Designing a minibinder for the hydrogenase maturation factor HypA

Target, bacterial HypA: MHEFSVVKSLVERVCDELSKQGYARACAVRVRRSSAFSEQALREAFRALTRGTPLQDAELLVETTEHLARCSCGAEHVVHSDDLVGHMFVCPACGAVMEIDEHGDLWLLEVEVEEPGS

Starting binder: QEIERFERDGRPRYRIRFEIDMSDEHYRRHGRGLAVDIMDAAFVLYLMRRNGEIGEEEFRKLLRDLAVLLARAQ

The two are predicted to dock like this:
């Protein structure tokens, strides 16, 4: 899972939008992560990548969902970040190697800001 | 962008709604390139050192190995 690079894209997107709208700082950023997206990696990457940006003091608000995967053998699993080698998941039921895509694993939901132009 | 005004702790704030699937957008745009994999691997090594799972010497050695792999892949 590519948590650092995805968070980097998120920070860039938020900073770009704040600049376009004329906001100097964000107070909070709300995201939704799946179980396949490491919360530790998310929080550490966010802290590192926001230094010196309008987001440096923003509170990161994290909602969590389950990443569900269905194997060709018929078994269904909740995928956790610790279960992955890169983007691959070994089905616990049958041993098949499954390629897990990143669809839905990190959503940027909303950003809270104070009055424009400050 | 949809912007909503609200109050928190007696002060006005604004909520900018994004609703963007960042994982999907990022990977569809960039794919699973070796440089991206190496950058994310370096970050995992940083976390391991920070968590005490590896020491500074091993961390630096592994970072050098990643740099060599990146150079050979380009």
């Amino acid at each position: 899972m590519h948590e650092f690079s995805v968070v980097k894209s998120l920070v860039e997107r938020v900073c770009d939008e704040l600049s376009k709208q004329g906001y100097a700082r964000a107070c909070a950023v709300r995201v939704r992560r799946s179980s396949a997206f490491s919360e530790q990696a998310l929080r550490e990457a966010f802290r590192a990548l926001t230094r010196g940006t309008p987001l440096q003091d923003a509170e990161l608000l994290v909602e969590t969902t389950e990443h569900l995967a269905r194997c060709s053998c018929g078994a269904e699993h909740v995928v956790h970040s610790d279960d992955l080698v890169g983007h691959m998941f070994v089905c616990p039921a049958c041993g098949a190697v499954m390629e897990i895509d990143e669809h839905g694993d990190l959503w940027l939901l909303e950003v809270e800001v104070e009055e424009p132009g400050s | 962008q949809e912007i909503e005004r609200f109050e928190r702790d007696g002060r006005p704030r604004y909520r900018i709604r994004f609703e963007i699937d960042m994982s999907d957008e990022h990977y569809r745009r960039h794919g699973r390139g070796l440089a991206v994999d190496i950058m994310d691997a370096a970050f995992v090594l940083y976390l391991m050192r920070r968590n005490g799972e590896i020491g500074e010497e091993e961390f630096r050695k592994l970072l050098r190995d990643l740099a060599v792999l990146l150079a050979r892949a380009q």

Every structure here is a computed model, and every binding outcome is a prediction rather than a measurement.

1. Mutating binder phenylalanine 18 to isoleucine and isoleucine 20 to arginine lowers predicted affinity from the baseline, the best design so far, here the starting binder. The smaller Ile18 loses packing against target Val14, Glu110 and Val111, while Arg20 brings a positive charge beside target Arg13. Either lost packing or repulsion could be responsible.

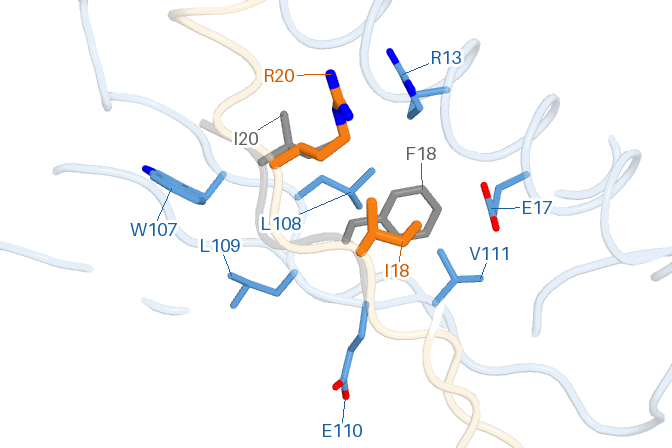
Phenylalanine 18 to isoleucine and isoleucine 20 to arginine, with old side chains gray, new ones orange, and target residues including Arg13 and Leu108 blue. Only one of the repeated predictions is pictured each time, with dashes for its possible hydrogen bonds; the discussion ignores those that don't recur across predictions.

2. The glutamate 19 to phenylalanine candidate is expected to bind about as well as the baseline. This strand position keeps its backbone hydrogen bonds to target Leu108 and Leu109. The ring adds packing against Leu109 without evident benefit, and the mutation is not kept.

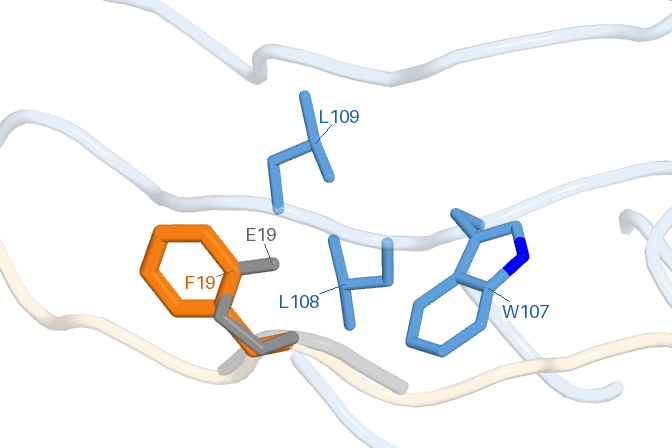
Glutamate 19 to phenylalanine, beside target Trp107, Leu108 and Leu109.

3. Tyrosine 27 to aspartate seems binding-neutral in the model. In the binder's first helix, the tyrosine rests against target His2 and Glu102, whereas aspartate finds no lasting partner. Gains elsewhere, including a salt bridge from binder Arg29 to target Asp16, may compensate. The baseline stands.

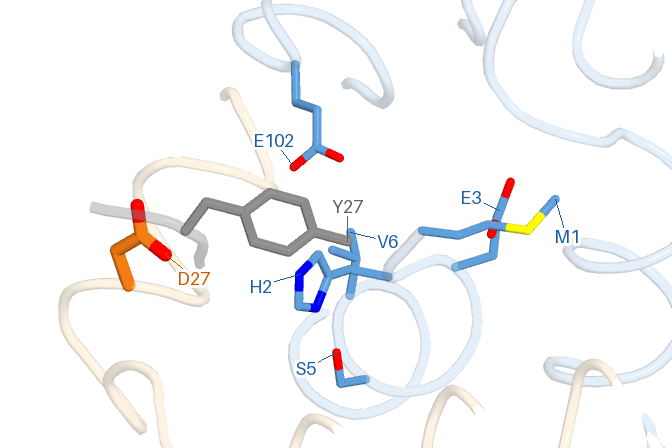
Tyrosine 27 to aspartate, near target His2 and Glu102.

4. With glutamate 19 to aspartate, the predicted grip is no tighter or looser, and glutamate stays. The backbone bonds to target Leu108 and Leu109 again survive, as suits a position that binds through its main chain.

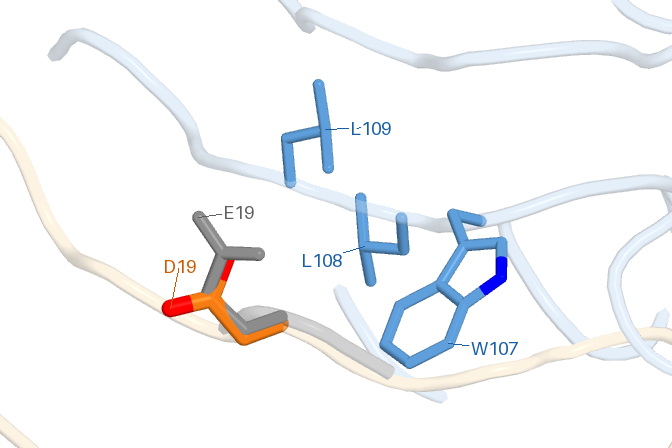
Glutamate 19 to aspartate, beside target Trp107, Leu108 and Leu109.

5. Arginine 50 to tryptophan weakens predicted binding. The arginine, in the binder's second helix, forms a salt bridge with target Glu44, although it also lies near target Arg47. Tryptophan only grazes Arg47, so losing the bridge plausibly outweighs any relief from repulsion.

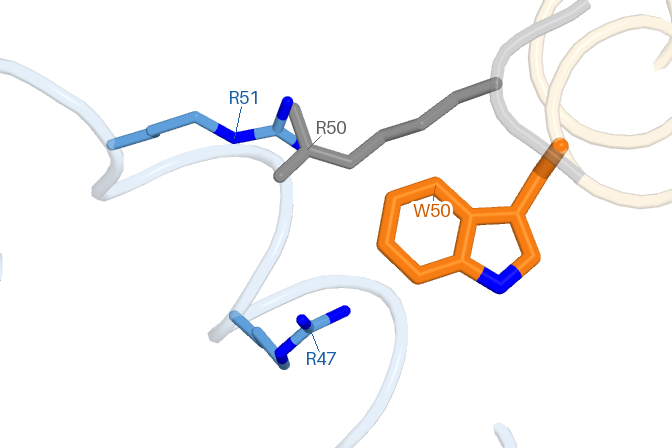
Arginine 50 to tryptophan near target Arg47 and Arg51, with the old binder laid onto the new pose.

6. Phenylalanine 43 to tyrosine brings a decline in computed affinity. From the second helix, phenylalanine nestles against target Phe4, Ala41, Glu44 and Ala45. Tyrosine holds none of these contacts, and the binder shifts. This largely nonpolar patch probably accommodates the added hydroxyl poorly.

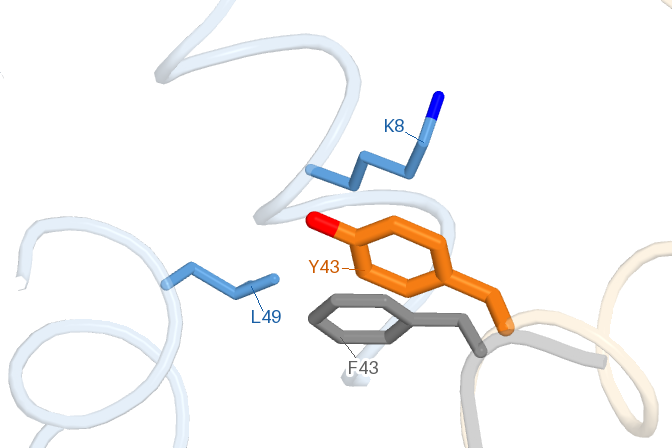
Phenylalanine 43 to tyrosine near target Lys8 and Leu49, with the old binder laid onto the new pose.

7. The candidate with arginine 15 to methionine and glutamate 19 to leucine is expected to match the baseline. Met15 gives up a salt bridge to target Glu110 but lies against both Glu110 and Glu112, while Leu19 reaches target Trp107. Packing may offset the lost charge pair. Neither mutation is kept.

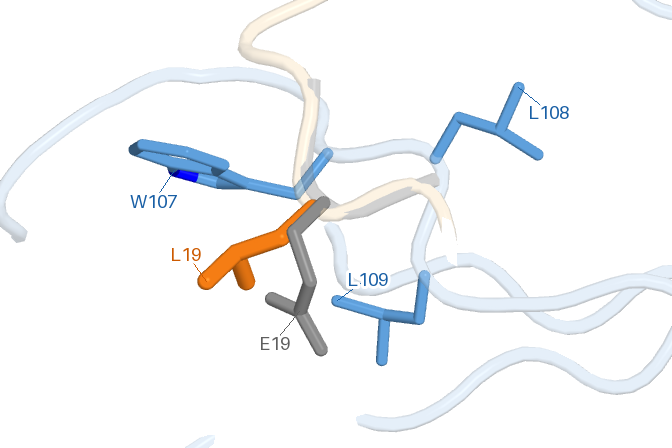
Glutamate 19 to leucine, beside target Trp107, Leu108 and Leu109.

8. Arginine 13 to lysine with valine 44 to glutamate seems to help predicted binding. Binder residue 13, on the second strand, trades contacts with target Cys27 and Glu112 for packing and a salt bridge with target Glu114. Binder Glu44 approaches the like-charged target Glu3, where valine had no stable contact. Binder Met22 and Arg29 also gain packing. The new bridge is a plausible contributor, but neither mutation is tested alone. Both enter the baseline.

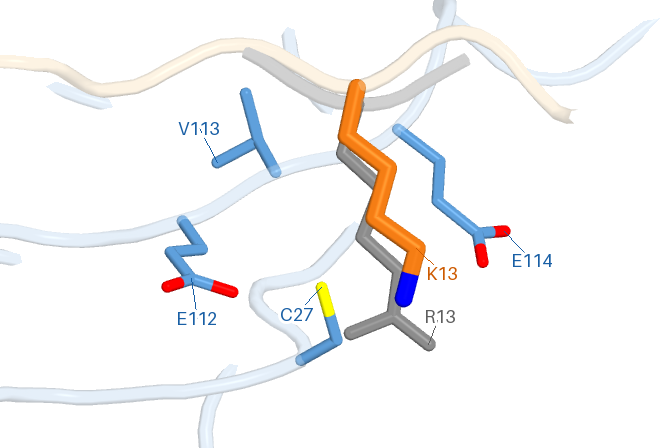
Arginine 13 to lysine, near target Cys27, Glu112 and Glu114.

9. With proline 12 to alanine and aspartate 37 to tyrosine, the modelled grip is about the same. Alanine, which has the amide hydrogen that proline lacks, adds a backbone hydrogen bond to target Glu115. Tyr37 loses a marginal contact with target His2. The effects may be small or may cancel, and the pair is set aside.

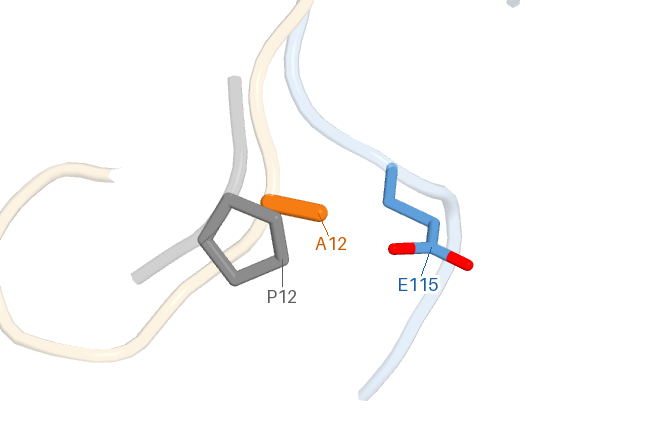
Proline 12 to alanine, beside target Glu115.

10. Glutamate 25 to isoleucine with aspartate 40 to glutamate weakens predicted binding. Ile25 cannot maintain the salt bridge to target Arg13. Asp40 hydrogen bonds to target His2, Ser5 and the backbone of Phe4 and Ser5, whereas the longer Glu40 merely brushes target His87 in a shifted pose. Either loss could matter.

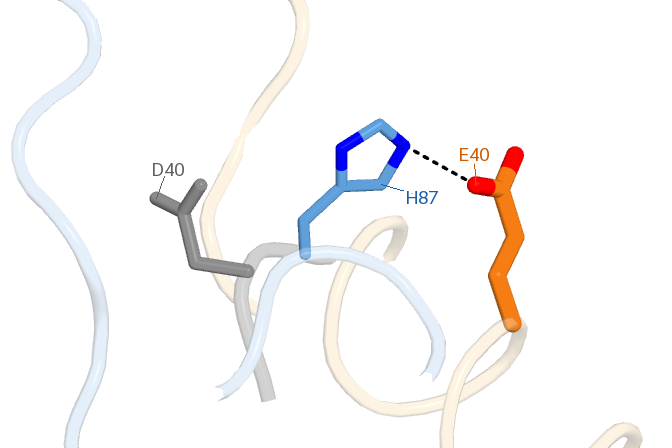
Aspartate 40 to glutamate near target His87, with the old binder laid onto the new pose.

11. Aspartate 21 to isoleucine with glutamate 44 to tyrosine gives a decline in predicted affinity. Binder residue 21 still leans on target Trp107, and Tyr44 removes the like-charge pairing with target Glu3 without finding a partner. These contacts do not explain the result.

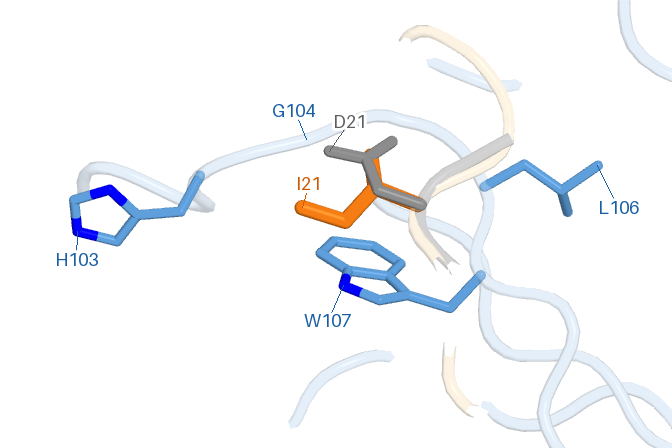
Aspartate 21 to isoleucine, near target His103, Gly104 and Trp107.

12. The phenylalanine 6 to glutamate candidate is expected to bind less tightly than the baseline. The ring, on the binder's first strand, lies against target Glu112, and glutamate loses that contact. A carboxylate is probably a poor neighbor for this acidic stretch of the target.

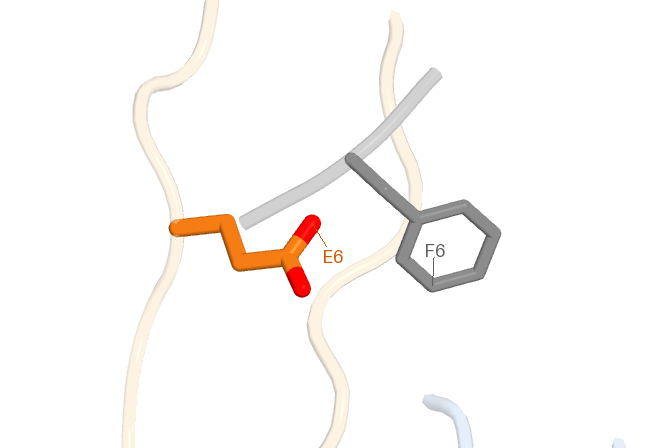
Phenylalanine 6 to glutamate, with the old binder laid onto the new pose and no target residue close enough to draw.

13. Isoleucine 16 to histidine with methionine 22 to valine seems to hurt binding in the model. His16 gains a hydrogen bond to target Tyr23 but loses packing with Val113. The shorter Val22 still touches target Ser9 and Leu10 but no longer packs against Leu106 and Leu108. Both keep their backbone bonds, which suggests that lost hydrophobic contact at one or both sites is the cost.

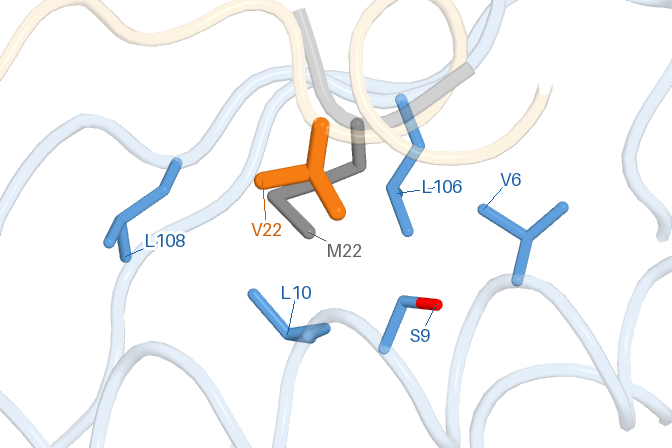
Methionine 22 to valine, among target Ser9, Leu10, Leu106 and Leu108.

14. With serine 23 to glutamate, the predicted grip is tighter. Serine, in the first helix, only skims the target. Glutamate reaches far enough to hydrogen bond with target His2 and pack against Glu102 and His103. These gains apparently outweigh having a like charge near Glu102, and the mutation joins the baseline.

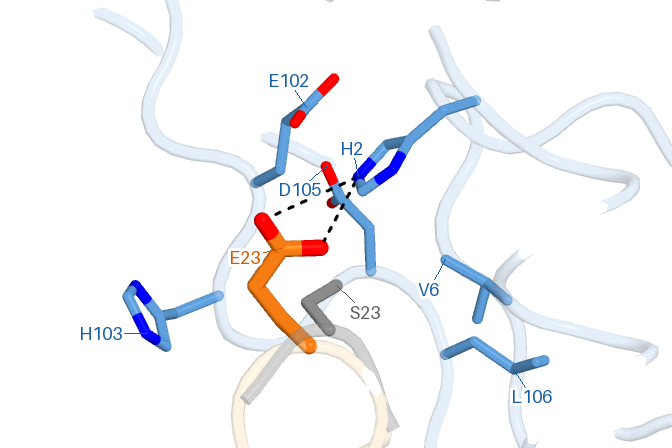
Serine 23 to glutamate, near target His2, Glu102 and His103.

15. Aspartate 40 to glutamate with tyrosine 46 to leucine weakens computed binding. Glu40 forms hydrogen bonds with target Met1 and His2 but gives up those to Phe4 and Ser5, and Leu46 loses a faint contact with target Glu44. Together with candidate 10, this suggests that the shorter aspartate fits better, though neither candidate isolates it.

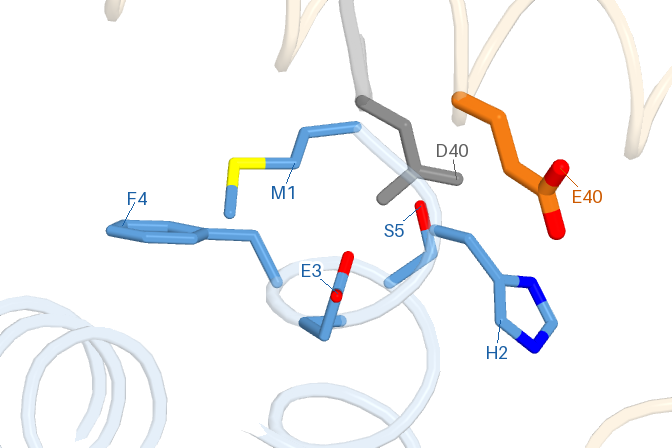
Aspartate 40 to glutamate, beside target Met1, His2, Phe4 and Ser5.

16. Arginine 15 to proline produces a large decline in predicted affinity. The salt bridge and packing with target Glu110 give way to glancing contact, and binder Phe6 leaves target Glu112. Candidate 7 loses the same bridge with no net penalty, so the likelier cause is proline itself, which packs little here and whose constrained backbone suits strands poorly.

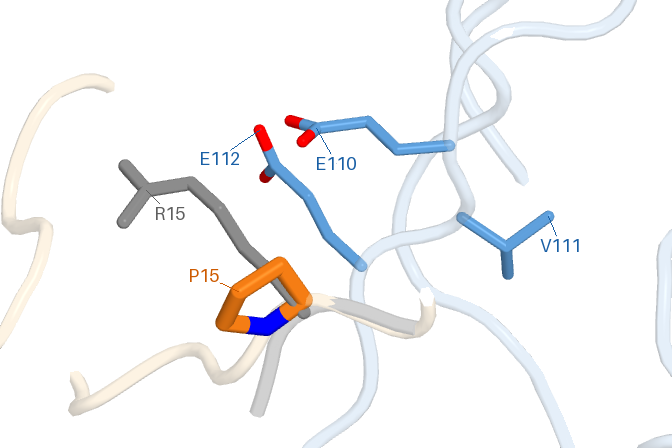
Arginine 15 to proline, beside target Glu110, Val111 and Glu112.

17. The candidate with arginine 11 to lysine and isoleucine 20 to arginine is expected to bind far less tightly than the baseline. Lys11 loses only a faint contact with target Glu114. Arg20 keeps its backbone bond to target Leu108 but again sits against target Arg13. Repulsion would fit both this result and candidate 1, although Arg20 is never tested alone.

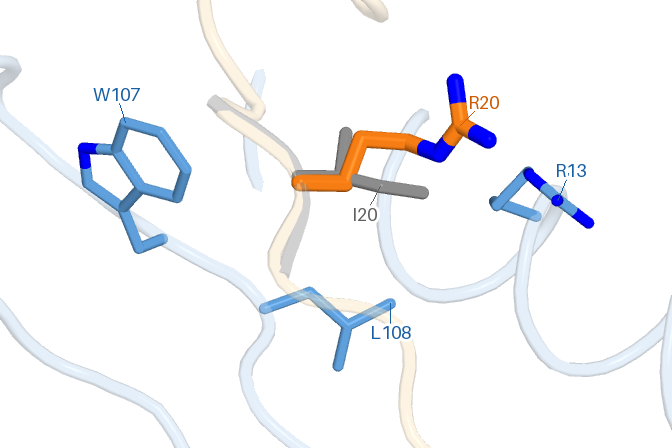
Isoleucine 20 to arginine, near target Arg13, Trp107 and Leu108.

The best design overall is candidate 14, which carries arginine 13 to lysine, serine 23 to glutamate and valine 44 to glutamate. It is predicted to bind far better than the starting binder, and its interface is modelled with confidence.

Final binder: QEIERFERDGRPKYRIRFEIDMEDEHYRRHGRGLAVDIMDAAFELYLMRRNGEIGEEEFRKLLRDLAVLLARAQ

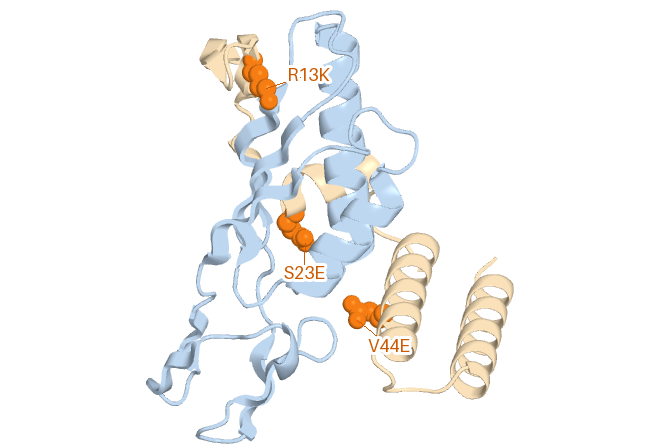
The final complex, with the target pale blue, the binder pale orange and side chains that differ from the start as orange spheres.

The predictions favor a binder that pairs its backbone with target residues 106 to 113, using binder positions 14, 16, 18, 19, 20 and 22. Hydrophobic side chains appear preferred at Ile16, Phe18, Ile20 and Met22, though that evidence comes from paired mutations. Position 19 accepts acidic, aromatic and aliphatic side chains. Along the target's acidic stretch from Glu110 to Glu115, the favored binder has phenylalanine at 6, arginine or methionine at 15, and lysine at 13, whose benefit is seen only together with binder Glu44.

On the binder's helices, the predictions favor glutamate at 23 to reach target His2 and His103, phenylalanine at 43 for the patch around target Phe4, and arginine at 50 opposite target Glu44. Aspartate is probably the better length at 40. The binder changes to avoid are proline at 15, a negative charge at 6, a ring hydroxyl at 43, tryptophan at 50 and, most likely, a positive charge at 20 beside target Arg13.